Client: The target is enoyl-CoA hydratase from Erythrobacteraceae: MITHSTLDGAHVLTMDDGKVNALNKEKLDALVDALAECAQDQAPVAIRGRKGIFSAGFDLKGFAAGPETATAQLQAGKDAILAILRHPAPVITLCEGHAYPMGAFLMLAADKAIGTEGEFVCGMNESAIGMALPIYPMILGAARLSPHGRKAVATSEMFAPHAAREVGYFDKVVAPEAVEATLSVELAHMKGLNPGAFNANKVAMNRTLIDQIEASPLPDFG

The starting minibinder is: MSVLSKKVIINSAKSQLKMLVSSSEYSDITIEDVLDEFDDLLDDEDMENLRKIAEKWIKEKKEK

Co-folded model of the target and the binder:
Amino acid sequence: MITHSTLDGAHVLTMDDGKVNALNKEKLDALVDALAECAQDQAPVAIRGRKGIFSAGFDLKGFAAGPETATAQLQAGKDAILAILRHPAPVITLCEGHAYPMGAFLMLAADKAIGTEGEFVCGMNESAIGMALPIYPMILGAARLSPHGRKAVATSEMFAPHAAREVGYFDKVVAPEAVEATLSVELAHMKGLNPGAFNANKVAMNRTLIDQIEASPLPDFG
Amino acid sequence: MSVLSKKVIINSAKSQLKMLVSSSEYSDITIEDVLDEFDDLLDDEDMENLRKIAEKWIKEKKEK
């Protein structure tokens, strides 16, 4: 479930399913549709989750439902990443809790990722639970993570907030009580940018990354 | 043709429960909120074992 609100002329998309924000095709498509609606006025967008959890990652029921549903779910994740990378206005993620792989992918795709201090971790834990990653998050991680962060993908090292900033999951980490003020300041900065110049520079910087992700194959489950 | 083994499902559940317990001080997310993601994937015995593990971890954290 995604709710849309505004904050001083910027868009805020809140992911809150009342539980752990497990992401299936329906929820990922809803995020893509919400981003497309936000693009109408070129105002910045913040994507946030729940206090305590940004997202538990992909919904495992979607993978258990069979090869076609699993493929569609992975494609929806790829489409959400591409939607963020292509979005014509600034996209910020605000993470106030755990961010498992699909949640971590959204943060890596954003123009700026803000996290709070707290007893939570983010990263890619597929090796630890016995799953292989699709190629597109590997491409994204290679572009956006430090050498340490990239090595951690295969070893399932998860990062507390300050370490997450050091390896590239967050660009900024703030105290929990500073979250709303920080979001307001960051969105105000993004609103002050020239929209055409921002879009042109973002597209130019992301062109190779977008092309590589778009061309990457999904796993063959059958 | 399943794309997930039972072991993967159980390991994922344990990972999410462990992380939930570590953040319980500032979150209203419950053990049942996590377990709801797995109820169609695991039998009652596995679900009860996971619940017991999470309750143990919560007790251990409170005693510190």
């Amino acid at each position: 479930m995604i709710t849309h609100s505004t904050l001083d002329g910027a868009h805020v998309l809140t992911m809150d399913d009342g539980k752990v924000n497990a992401l299936n095709k329906e929820k990922l498509d809803a995020l893509v549709d919400a981003l497309a609606e936000c693009a109408q006025d070129q105002a910045p967008v913040a994507i946030r989750g729940r206090k305590g959890i940004f997202s538990a990652g992909f919904d495992l029921k979607g993978f258990a439902a069979g090869p076609e549903t699993a493929t569609a779910q992975l494609q929806a994740g790829k489409d959400a990443i591409l939607a963020i990378l292509r979005h014509p206005a600034p996209v910020i993620t605000l993470c106030e809790g755990h961010a498992y792989p699909m949640g971590a992918f959204l943060m890596l795709a954003a123009d700026k990722a803000i996290g709070t201090e707290g007893e939570f971790v983010c990263g890619m834990n597929e090796s630890a639970i016995g799953m292989a990653l699709p190629i597109y998050p590997m491409i994204l991680g290679a572009a956006r993570l430090s050498p340490h962060g990239r090595k951690a993908v295969a070893t399932s090292e998860m990062f507390a907030p300050h370490a997450a900033r050091e390896v590239g999951y967050f660009d900024k980490v703030v105290a929990p009580e500073a979250v709303e003020a920080t979001l307001s300041v960051e969105l105000a900065h993004m609103k002050g940018l020239n929209p055409g110049a921002f879009n042109a520079n973002k597209v130019a910087m992301n062109r190779t990354l977008i092309d590589q992700i778009e061309a990457s194959p999904l796993p063959d489950f059958g | 043709m399943s794309v997930l083994s039972k072991k993967v499902i159980i390991n994922s559940a344990k990972s999410q429960l462990k992380m939930l317990v570590s953040s319980s001080e500032y979150s209203d997310i419950t053990i049942e909120d996590v377990l709801d993601e797995f109820d169609d994937l695991l039998d009652d015995e596995d679900m009860e074992n996971l619940r017991k593990i999470a309750e143990k971890w919560i007790k251990e954290k409170k005693e510190k």

Consultant: All structures and shifts in binding discussed here are computed predictions, unconfirmed by measurement.

Client: I'm considering ordering the binder variant p.Asp36His/p.Leu41Glu. Does it bind better or worse?

Consultant: Worse; predicted binding drops. His36 offers target Lys19 a hydrogen bond in place of a salt bridge, and Glu41 loses leucine's contact with target Leu60. Either loss could be responsible.

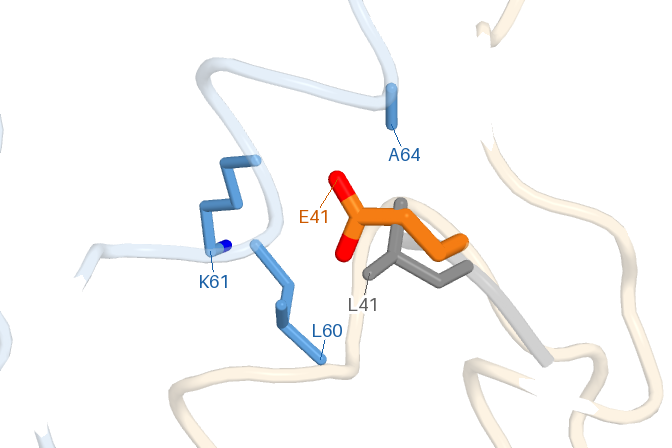
p.Leu41Glu, old side chain gray and new orange, with target Leu60, Lys61 and Ala64 in blue. In every panel, a dashed line is a polar contact in that particular model; only those that persist from model to model count as bonds in the text.

Client: Does p.Asn11Leu/p.Phe38Leu gain or lose affinity?

Consultant: It is predicted to lose affinity. Leu11 still meets target Ile129, but the smaller Leu38 hardly reaches target Leu60, possibly leaving that hydrophobic side chain less covered.

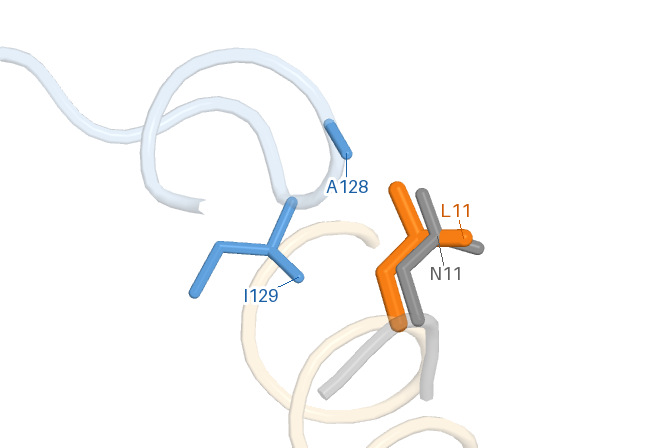
p.Asn11Leu beside target Ala128 and Ile129.

Client: What is your verdict on p.Ile9Tyr/p.Glu37Asp/p.Glu63Ala?

Consultant: Favourable; modelled binding rises, making this the parent sequence for subsequent changes. Tyr9 rests against target Leu60, which isoleucine only grazes. The shorter Asp37 keeps the salt bridge to target Lys19 and avoids target Asp17, perhaps easing repulsion, though target Asp59 stays close. The binder's N-terminus also gains backbone hydrogen bonds, while its position 63 has no stable contact either way. No single change can take the credit.

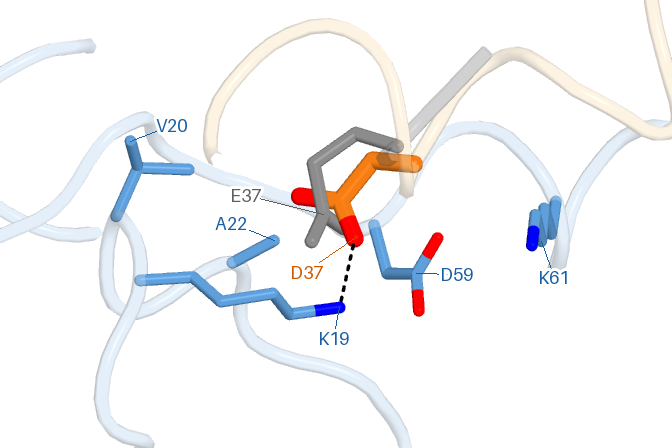
p.Glu37Asp near target Lys19, Val20 and Asp59.

Client: Does p.Tyr9Phe/p.Asp39His improve on that parent sequence?

Consultant: No, predicted binding is on a par, so the parent sequence stays. Phe9 still covers target Leu60, suggesting the hydroxyl is dispensable. Binder positions 39 and 40 lose salt bridges to target Lys61, but binder Asp37 gains one, which may compensate.

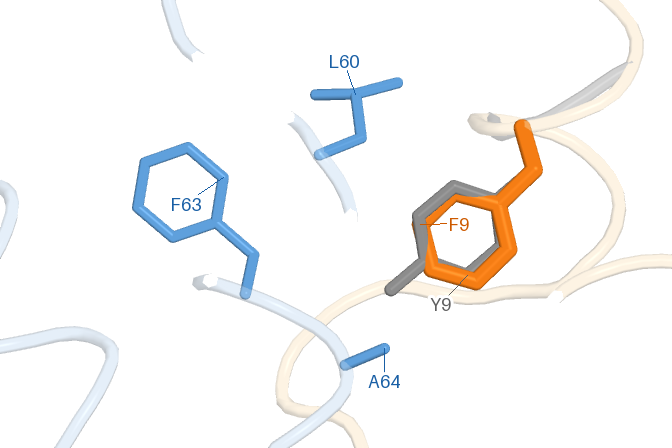
p.Tyr9Phe with target Leu60, Phe63 and Ala64.

Client: True or false: p.Met1Ile/p.Ser12Val/p.Ser22Asn favours binding.

Consultant: False; it is expected to disfavour binding. Val12 adds contact with target Leu60, but Ile1 loses the backbone hydrogen bond to target Gly66, and Asn22 loses serine's bonds to target His98 and Glu119.

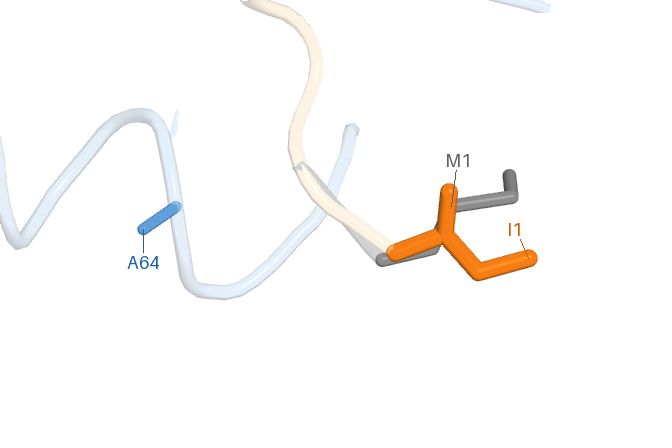
p.Met1Ile beside target Ala64.

Client: Would p.Asn11Asp/p.Leu20Gln/p.Asp33Gly bind better or worse?

Consultant: Far worse, by prediction. Asp11 puts a charge against hydrophobic target Ile129, Gln20 brings a polar group to target Val20, and Gly33 loses contact with target Lys19. Glycine may also loosen the binder's second helix.

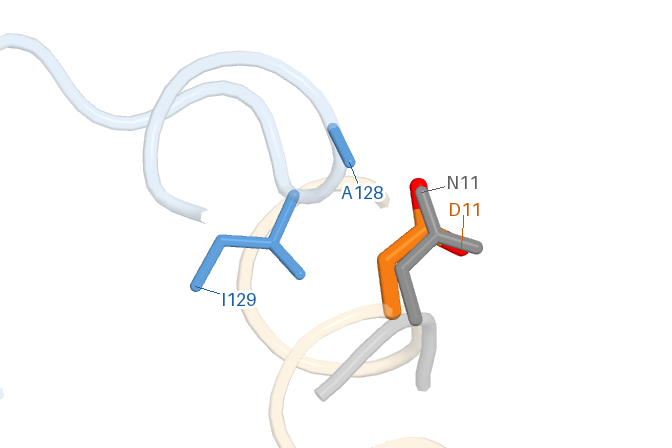
p.Asn11Asp with target Ala128 and Ile129.

Client: Explain whether p.Val3Ile/p.Val8Ala/p.Tyr9His gains or loses affinity.

Consultant: It loses computed affinity. Ile3 keeps most of valine's contacts, but Ala8 withdraws from target Ile129 and Gly130, and His9 only brushes target Leu60. Thinner hydrophobic packing is a likely cause.

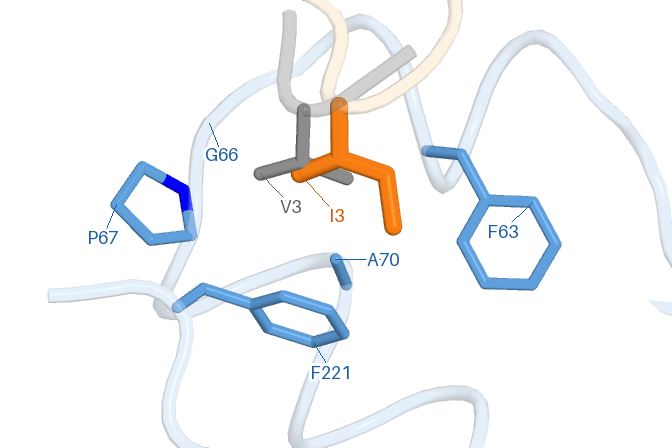
p.Val3Ile among target Phe63, Pro67, Ala70 and Phe221.

Client: How do you judge p.Leu4Gln/p.Gln16Asn/p.Asp39Gln?

Consultant: Unfavourable; predicted binding goes down. Polar Gln4 gives up leucine's fit against hydrophobic target Phe63 and Met131. The shorter Asn16 scarcely reaches target Ala56 and Tyr100, and neutral Gln39 cannot form the salt bridge with target Lys61.

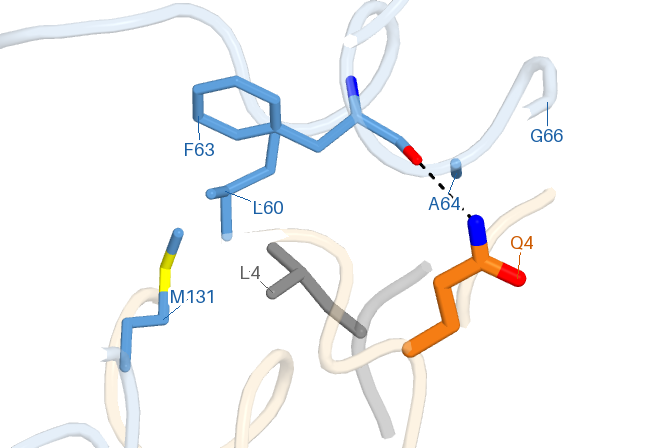
p.Leu4Gln near target Phe63 and Met131.

Client: Is binding improved with p.Ser2Leu/p.Asp33Ser/p.Asp37Glu?

Consultant: No, modelled binding declines sharply. Leu2 moves to target Phe221, and the binder's first three residues lose their backbone bonds to target Phe63, Ala64 and Gly66. Ser33 still touches target Lys19, while Glu37 returns a negative charge to the vicinity of target Asp17.

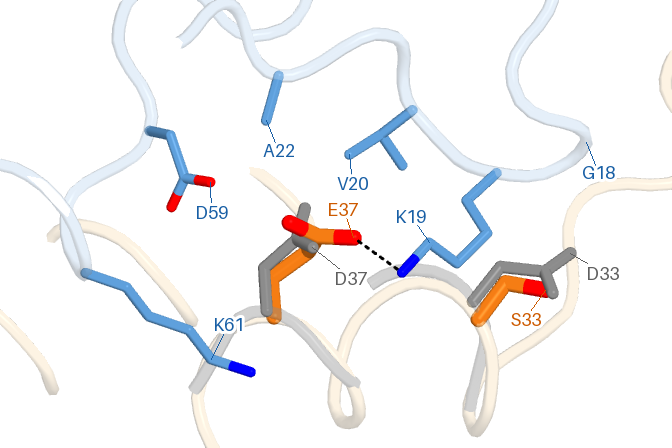
p.Asp33Ser/p.Asp37Glu with target Lys19, Val20 and Asp59.

Client: True or false: p.Met1Lys/p.Leu4Val helps binding.

Consultant: False; predicted binding is about the same, and neither change is kept. Lys1 retains the bond to target Gly66, which uses only backbone atoms. Val4, still hydrophobic, maintains contact with target Phe63 and Met131.

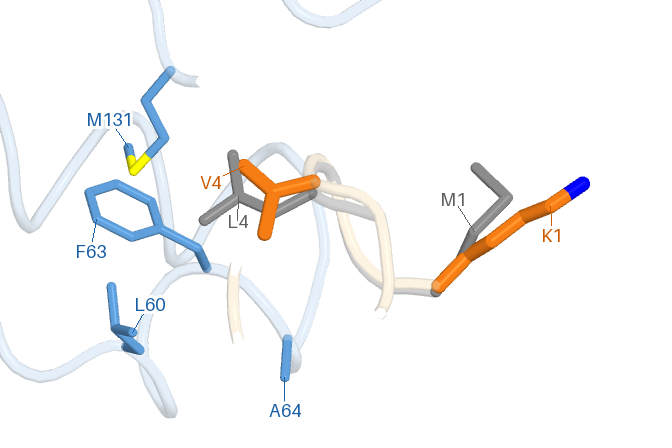
p.Met1Lys/p.Leu4Val beside target Phe63, Ala64 and Met131.

Client: If I order p.Lys7Arg/p.Tyr9Asn/p.Leu41Phe, should I expect better or worse binding?

Consultant: Worse; expected binding falls. Phe41 adds contact with target Ala64, but small, polar Asn9 leaves target Leu60, and Arg7 finds no lasting partner. Backbone hydrogen bonds with target His98 and Tyr100 also disappear in this round.

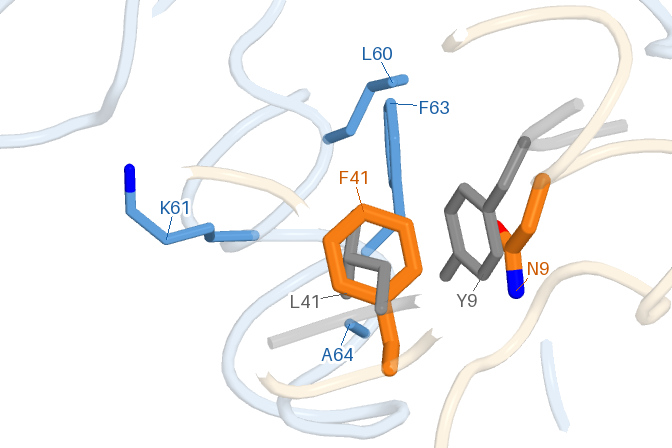
p.Tyr9Asn/p.Leu41Phe near target Leu60, Lys61 and Ala64.

Client: Is affinity gained or lost with p.Ser22Leu/p.Ser23Leu?

Consultant: Lost, according to the prediction. Both serines hydrogen-bond to target His98, and Ser22 also to the backbone of target Glu119. The leucines lie against that histidine, but their side chains cannot replace those bonds.

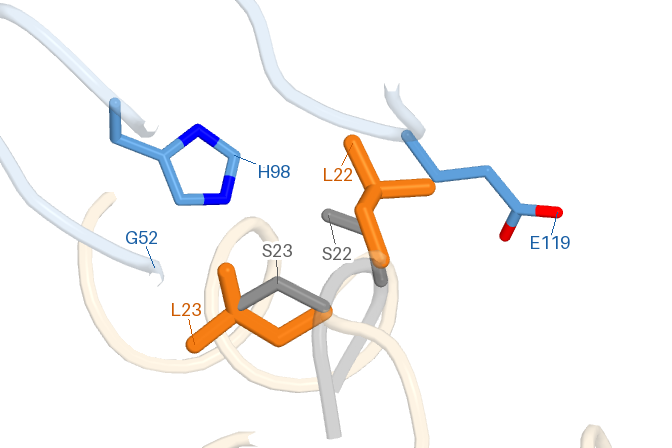
p.Ser22Leu/p.Ser23Leu with target Gly52, His98 and Glu119.

Client: What verdict does p.Asn11Val/p.Tyr26Asn/p.Asp36Trp get?

Consultant: Strongly unfavourable; computed binding drops steeply. Val11 keeps contact with target Ile129, but Asn26 lacks the ring that lies across target Lys51, Gly52 and Gly118, and loses a hydrogen bond to target Glu119. Binder positions 36 and 37 both lose their salt bridges to target Lys19. Weakening two separate patches may explain the size of the drop.

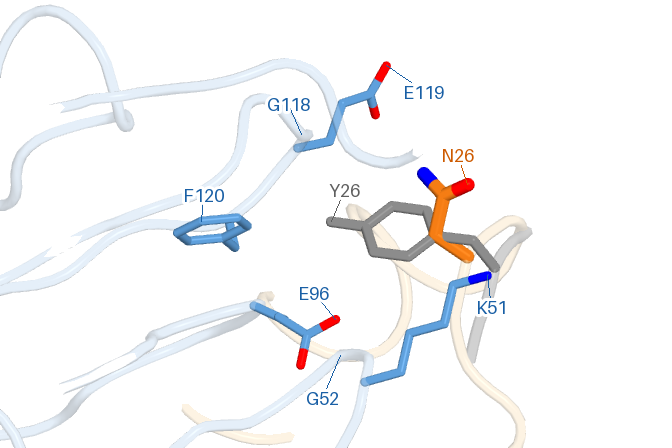
p.Tyr26Asn among target Lys51, Gly52, Gly118 and Glu119.

Client: Does p.Ser2Tyr/p.Gln16Trp/p.Leu20Ser improve binding?

Consultant: No, predicted binding declines. Trp16 reaches further, to target Val20 and Ala22, and Ser20 gives up only a glancing contact. However, Tyr2 shifts to target Met131 and the binder's N-terminal backbone bonds vanish, which may outweigh the added packing.

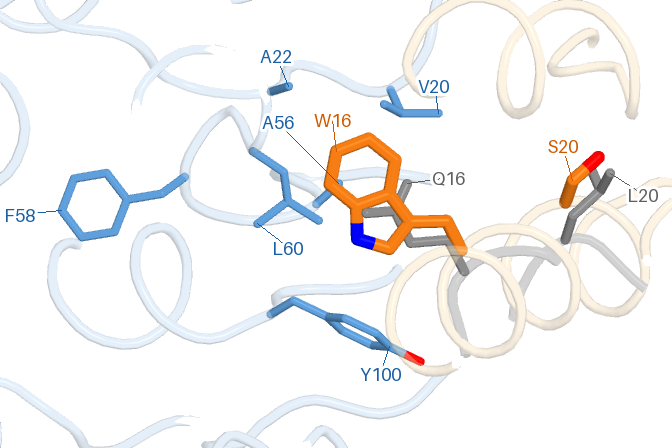
p.Gln16Trp/p.Leu20Ser near target Val20, Ala22, Ala56 and Tyr100.

Client: True or false: p.Phe38Tyr/p.Asp40His strengthens binding.

Consultant: False; modelled binding is essentially unaffected, so the parent sequence stands. Tyr38 keeps a ring on target Leu60. Binder positions 39 and 40 lose their salt bridges to target Lys61, suggesting these contribute little.

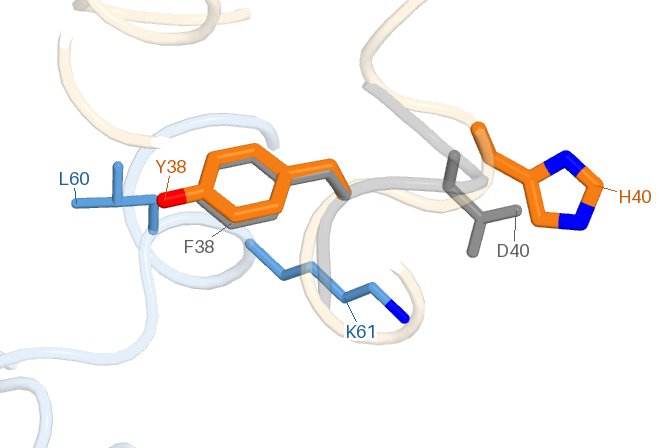
p.Phe38Tyr/p.Asp40His beside target Leu60 and Lys61.

Client: Is p.Met1Leu/p.Ser22Tyr/p.Asp28Tyr a better or worse binder to order?

Consultant: Worse; predicted binding weakens. Leu1 keeps its backbone bond, but bulky Tyr22 loses the hydrogen bonds to target His98 and Glu119. Tyr28 trades a salt bridge with target Arg50 for packing and a bond to the backbone of target Lys51.

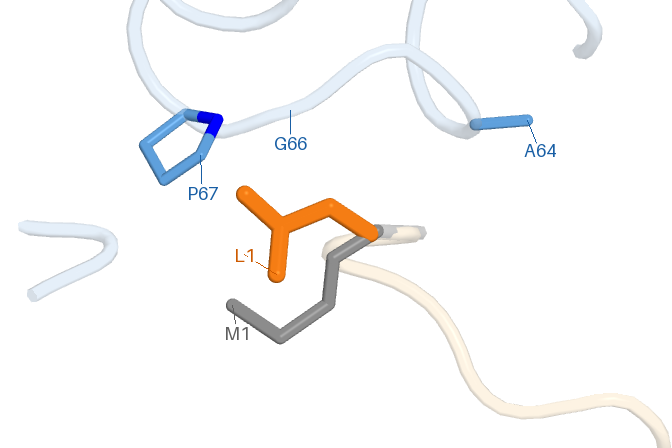
p.Met1Leu with target Ala64, Gly66 and Pro67.

Client: Does p.Met1Gly/p.Ser23Ala gain or lose affinity?

Consultant: It gains predicted affinity and becomes the parent sequence. Gly1 keeps the backbone bond to target Gly66. Ala23 exchanges a hydrogen bond to target His98 for contact with target Gly52, while binder Ser27 gains a bond to the backbone of target Lys51. Alanine may also steady the helix, but the contacts do not settle which change helps.

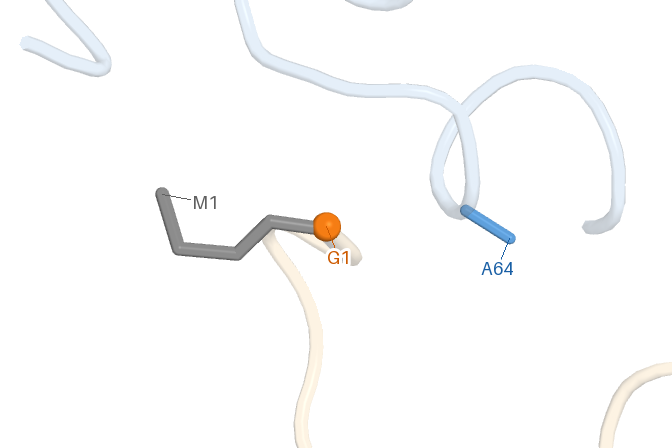
p.Met1Gly beside target Ala64.

Client: Which design is best overall?

Consultant: The one carrying p.Met1Gly/p.Ile9Tyr/p.Ser23Ala/p.Glu37Asp/p.Glu63Ala, predicted to bind far better than the start: GSVLSKKVYINSAKSQLKMLVSASEYSDITIEDVLDDFDDLLDDEDMENLRKIAEKWIKEKKAK

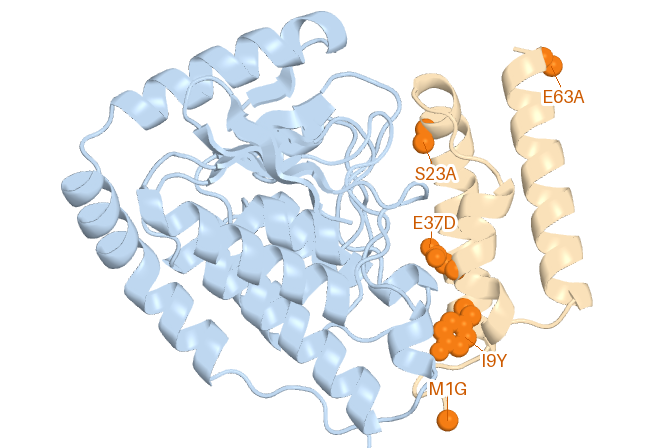
The final complex, target pale blue and binder pale orange, with side chains that differ from the start as orange spheres.

Client: What does this target want from a binder?

Consultant: Every round combines changes, so individual preferences are inferred. The predictions favour a binder N-terminus whose backbone pairs with target Phe63, Ala64 and Gly66: glycine suffices at position 1, followed by small Ser2 and hydrophobic residues at 3 and 4. They favour covering target Leu60 with tyrosine or phenylalanine at binder positions 9 and 38, supported by Leu41, and keeping binder Val8 against target Ile129.

Around target His98 and Gly52, they favour binder Ser22 for hydrogen bonding, small Ala23 and aromatic Tyr26. Target Lys19 appears best served by binder Asp36 and Asp37, whereas the binder's charges at 39 and 40 look expendable.

In the binder, the predictions argue against bulk at 2 or 22, polar replacements at 4, smaller polar residues at 9 or 26, glycine at 33, removing the charge at 36, and the longer glutamate at 37.